Researcher: The target is the mitochondrial ATP synthase F(1) complex subunit delta.

Target sequence: MLAARRLVPLLAARPPLLPRARGYAEPAAGPVPMAFTFASPTQVFYNAANVKQVDVPTLTGSFGILASHVPTLQVLKPGVVTVHAEDGTATKYFVSSGSVTVHADSTVQVLAEEAVTMDMLDLATAKSNLEKAVSEMAAASDEAAKAEAQIKVEANEALVKALE

Starting minibinder: QSELRELLREQKRFAVELARENGMDEEAELAEEYYDALEEEGEQGASSDEARRRRLRLMQRLKVAIQRFIDAQAQ

Modeller: Every structure and binding outcome here is a computational prediction rather than a measurement.

Researcher: How would you describe the impact of the binder substitutions Q11R and F14M?

Modeller: Negative, the predictions suggest, so the starting design remains the current lead. In its first helix, Q11 hydrogen-bonds to target S99 and the Q109 backbone, while F14 rests on target T72, T101 and H103. The variant cannot be placed reliably on the target, so its contacts are unknown, and either substitution could be responsible.

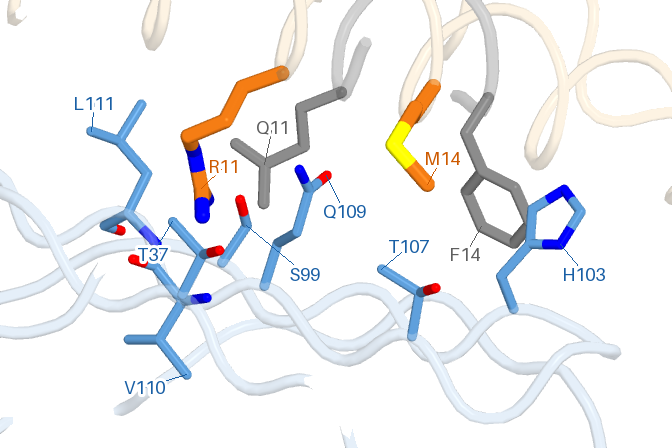
Q11R and F14M near target S99, H103 and Q109, with old side chains gray, new ones orange and target residues blue. These views use one predicted model apiece and draw its polar contacts as dashes; the text counts only contacts that most of the models share.

Researcher: Would Q11N with L38Y make binding worse or better?

Modeller: Neither, as modelled, and neither is kept. The shorter N11 hydrogen-bonds to target T101 and Q109, giving up S99. In helix 2, Y38 retains leucine's contact with target P41, adds S40 and hydrogen-bonds to the A112 backbone, for no clear net gain.

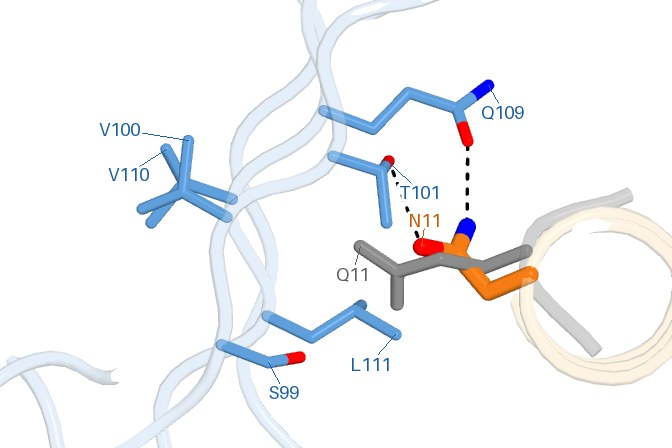
Q11N beside target S99, T101, Q109 and L111.

Researcher: How does V64I fare against the current lead?

Modeller: About equally in the predictions, so valine stays. Neither side chain at this helix 3 position makes a lasting contact with the target.

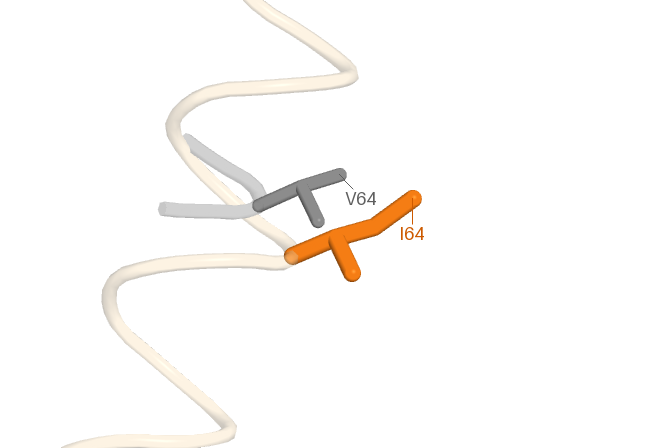
V64I, with no target residue near enough to draw.

Researcher: Would Y34F with M59A be a stronger or a weaker candidate?

Modeller: Weaker, by prediction, and it is set aside. Binder Y34 hydrogen-bonds to target E113, and binder M59 lies against target G98. Losing the tyrosine hydroxyl or most of the methionine could matter, but the variant has no dependable pose to examine.

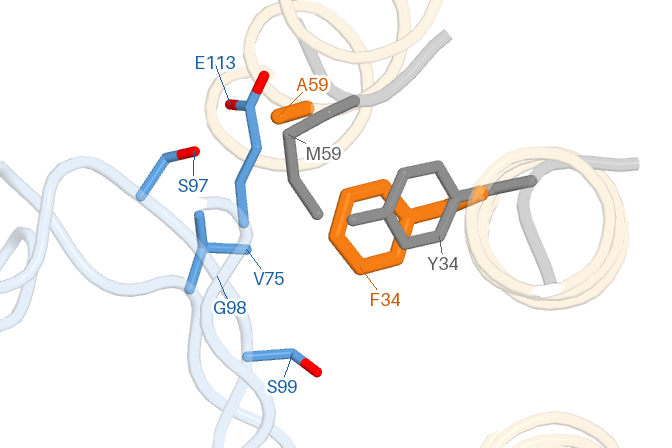
Y34F and M59A near target G98 and E113.

Researcher: What impact do Q11E and R53E have?

Modeller: A negative one is predicted, so both are dropped. Q11E replaces an amide with a charged group that cannot donate hydrogen bonds. R53E puts an acid where the binder's arginine touched target E148, which might cause repulsion. Both explanations are tentative because the variant's placement is uncertain.

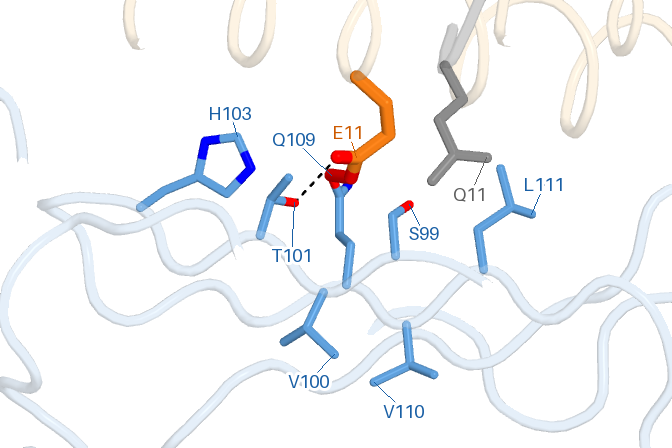
Q11E near target S99, T101 and Q109.

Researcher: Hypothetically, would K63A make the binder worse or better?

Modeller: Neither, computationally, so lysine stays. Alanine still touches target L59 and V75, although binder I66 loses its contact with V75. The long, charged side chain seems dispensable in this design.

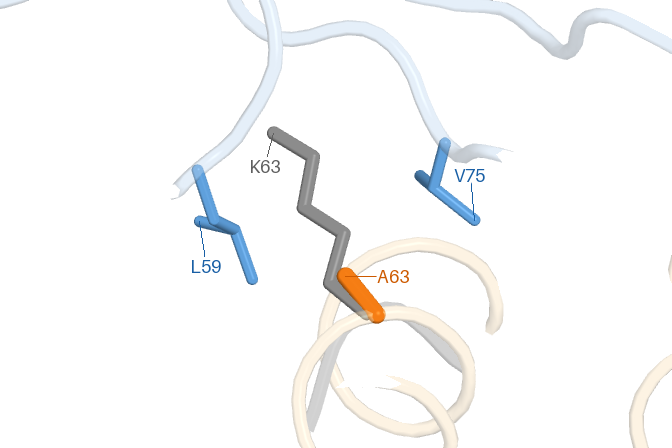
K63A beside target L59 and V75, with the old binder laid onto the new pose.

Researcher: How does the F14R variant fare?

Modeller: It fares better in the predictions and becomes the current lead. Phenylalanine lay against target T72, T101 and H103. Arginine keeps H103, touches Q109, hydrogen-bonds to T107 and forms a salt bridge with D105. Its long stem and charged tip probably suit this polar patch. The pose also shifts: binder L4 moves from target P41 to T42 and V44, binder L7 trades target Q109 for V44, and binder L8 leaves target L111.

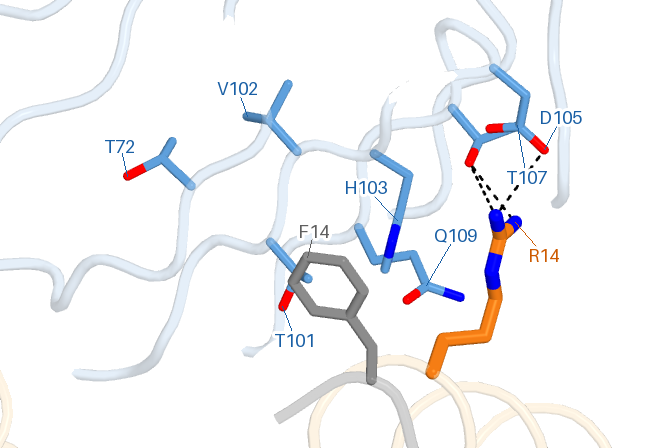
F14R among target H103, D105, T107 and Q109.

Researcher: Is Q1S with Q11F a stronger or a weaker candidate?

Modeller: Far stronger, as predicted, and both are carried forward. In the shifted pose, binder Q11 only leaned on target Q109. F11 spreads across target T37, A39, Q109, V110 and L111, and binder Y35 regains a hydrogen bond to target S99. Covering this largely nonpolar strand surface with a ring plausibly explains the gain, since binder position 1 has no stable contact before or after, but no variant separates the two substitutions.

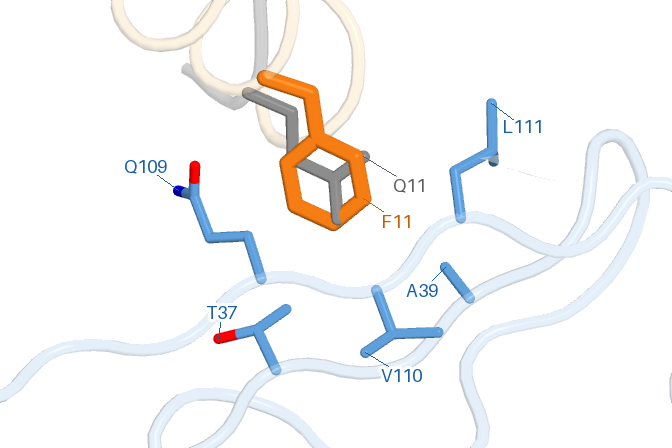
Q11F against target T37, A39, Q109, V110 and L111.

Researcher: How would you describe the impact of Y34F with R55W?

Modeller: Strongly negative in the predictions, so the current lead stands. Binder Y34 hydrogen-bonded to target E113, and binder R55 formed a salt bridge with it. Now F34 touches target G98, and W55 lies on target S97 and E113. The acid loses both polar partners, a likely cost that cannot be assigned to one substitution.

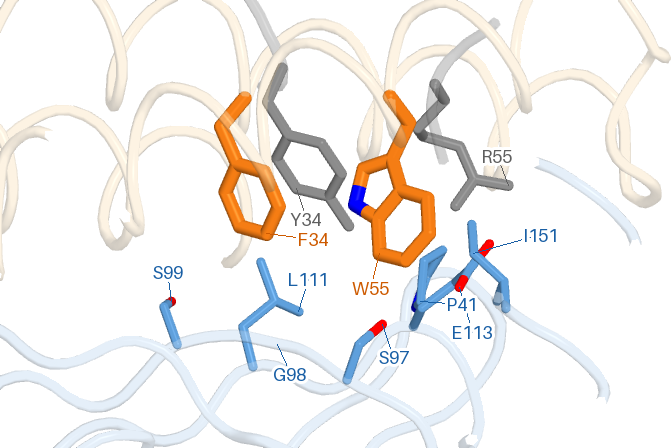
Y34F and R55W around target S97, G98 and E113.

Researcher: Would A31L make binding worse or better?

Modeller: Better, as modelled, and it joins the current lead. Alanine in helix 2 had no consistent target contact, whereas leucine reaches target L73, as binder M24 now does too. Better cover for that hydrophobic side chain seems to outweigh the lost hydrogen bond from binder Y35 to target S99.

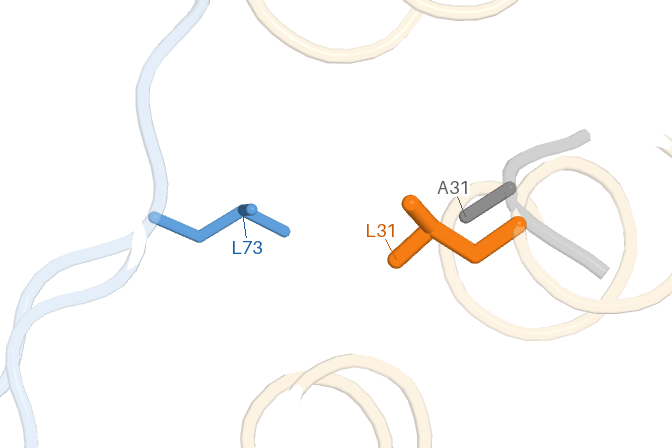
A31L beside target L73.

Researcher: How does L62W compare with the current lead?

Modeller: It is predicted to fare about equally and is not kept. Leucine touched target V75, and tryptophan adds L73 and S99. However, binder L18 loses target T101 and H103, and binder M24 loses target L73, so the changes may cancel.

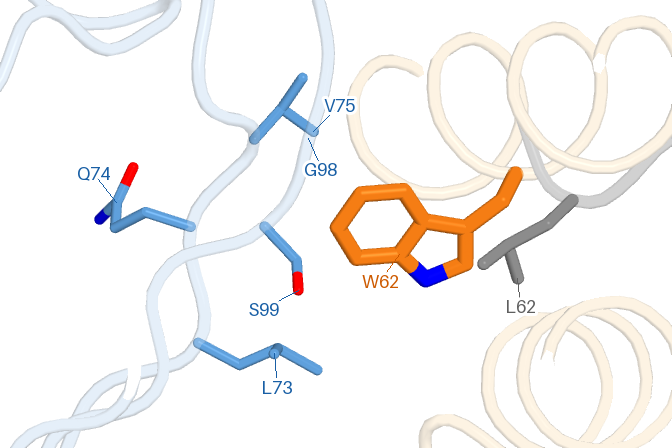
L62W near target L73, V75 and S99.

Researcher: Would M59F be a stronger or a weaker candidate?

Modeller: Neither; it looks equivalent in the predictions, and methionine stays. The ring keeps the contact with target G98 and extends to V75 and S97, but touching more surface brings no evident benefit here.

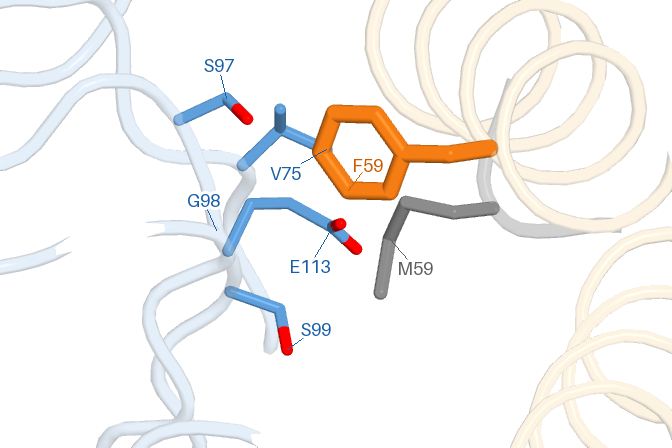
M59F beside target V75, S97 and G98.

Researcher: What is the impact of R55H with I66L?

Modeller: Strongly negative, by prediction, and both are discarded. Histidine is shorter than arginine and mostly uncharged, and H55 loses the salt bridge to target E113 with no lasting contact in its place. L66 keeps target L73 and adds Q74, while binder L18 and M24 both leave L73. I suspect the missing salt bridge, though the altered packing may contribute.

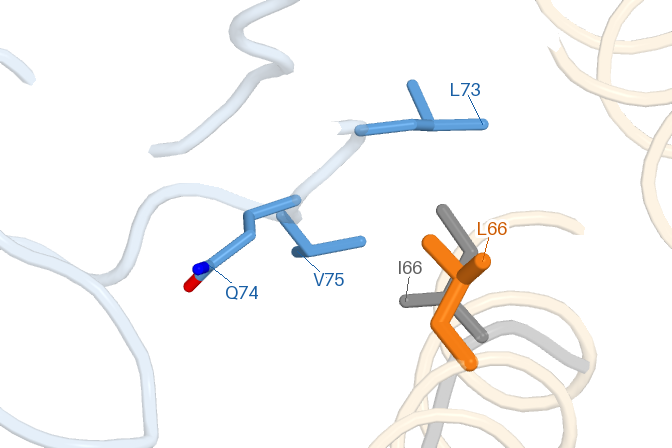
I66L near target L73, Q74 and V75.

Researcher: Hypothetically, would L31F make binding worse or better?

Modeller: Neither, as computed, so leucine remains. Phenylalanine holds the contact with target L73 and also reaches S99. Leucine apparently supplies enough nonpolar bulk already.

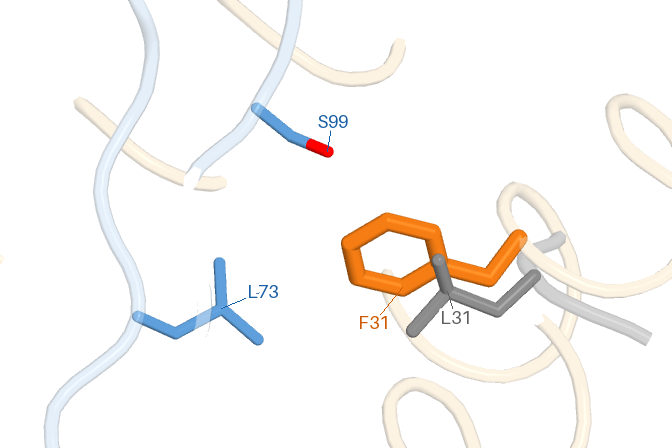
L31F beside target L73 and S99.

Researcher: How does the variant with E10D and I66H fare?

Modeller: It is predicted to fare better and becomes the current lead. Binder E10 only grazed target Q109, whereas the shorter D10 hydrogen-bonds to it. Binder position 66 moves from target L73 to L59 and V75, and binder I70 also picks up target L59. Either the new hydrogen bond or the closer fit against the target loop holding L59 could be responsible.

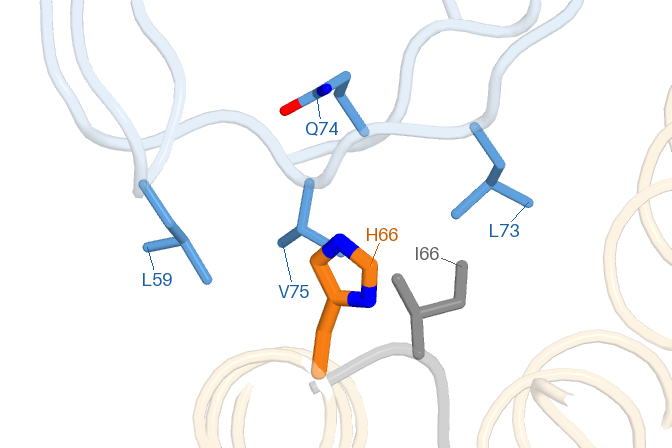
I66H among target L59, L73 and V75.

Researcher: Would Q67Y make a stronger or a weaker candidate?

Modeller: An equivalent one, the predictions suggest, so glutamine stays. Tyrosine turns a glancing contact with target L59 into fuller packing. That may add little because binder K63, H66 and I70 already touch this leucine.

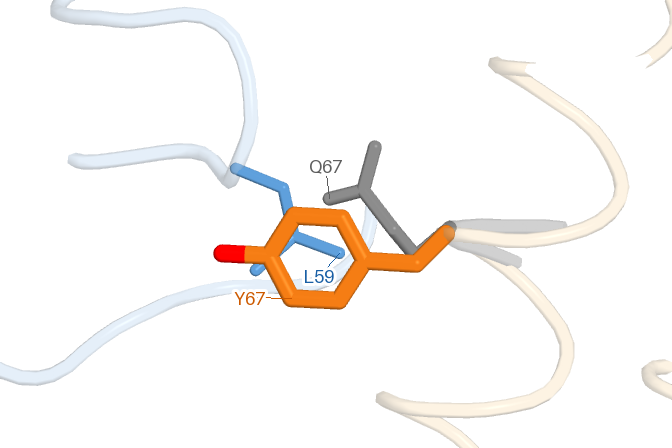
Q67Y beside target L59.

Researcher: How would you describe the impact of L7F with R55E?

Modeller: Strongly negative, as modelled, and neither is kept. E55 replaces the salt bridge to target E113 with a nearby negative charge, and a new bridge from binder R52 to E113 does not rescue the variant. F7 keeps target T37 but trades V44 for A39. Repulsion is a plausible cause, although the bulkier ring may share the blame.

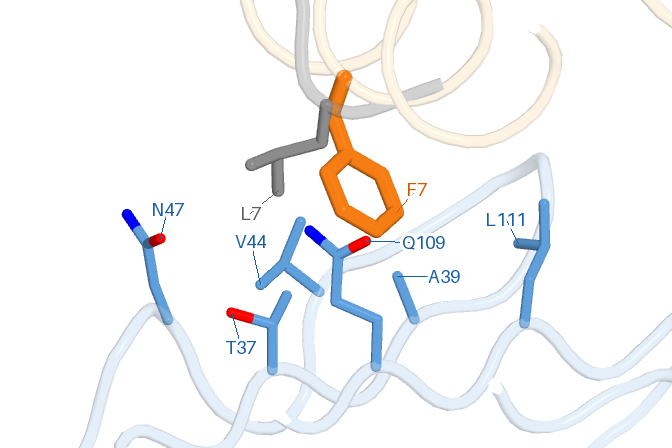
L7F near target T37, A39 and V44.

Researcher: Which design is best overall?

Modeller: The one carrying Q1S, E10D, Q11F, F14R, A31L and I66H. It is predicted to bind far better than the start, and its interface is modelled with confidence.

Final sequence: SSELRELLRDFKRRAVELARENGMDEEAELLEEYYDALEEEGEQGASSDEARRRRLRLMQRLKVAHQRFIDAQAQ

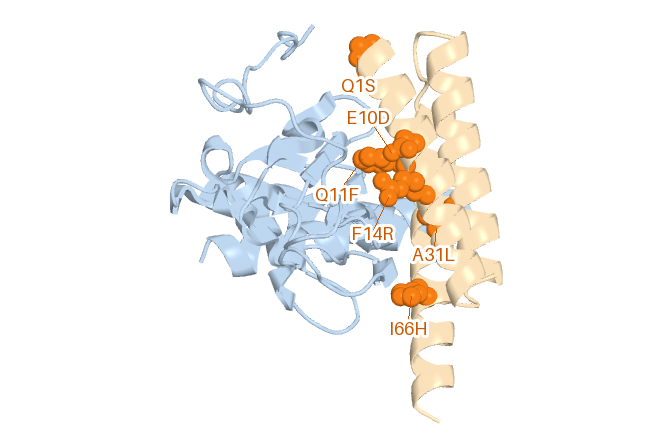
The whole final complex, with the target pale blue, the binder pale orange and side chains that differ from the start as orange spheres.

Researcher: What does this target want from a binder?

Modeller: In helix 1, the predictions favor an aromatic ring at binder position 11, over target T37, A39 and L111, and arginine at 14, reaching target D105 and T107. Binder L4 and L7 cover target V44, and binder D10 hydrogen-bonds to target Q109.

They also favor polar partners for target E113, supplied by binder Y34 and R55. Every variant replacing either fares worse, though each carries a second substitution.

Around target L73, leucine at binder position 31 is preferred to alanine, and phenylalanine does about as well, although L31 is not a steady contact in the final complex. There, binder L18 and M24 cover L73, while binder L62, K63, H66 and I70 line the patch formed by target L59 and V75.

The predictions argue against placing an acid beside target E113 and, less certainly, against a charge at binder position 11. Larger rings at binder positions 59, 62 and 67 bring extra contact but no expected gain in binding.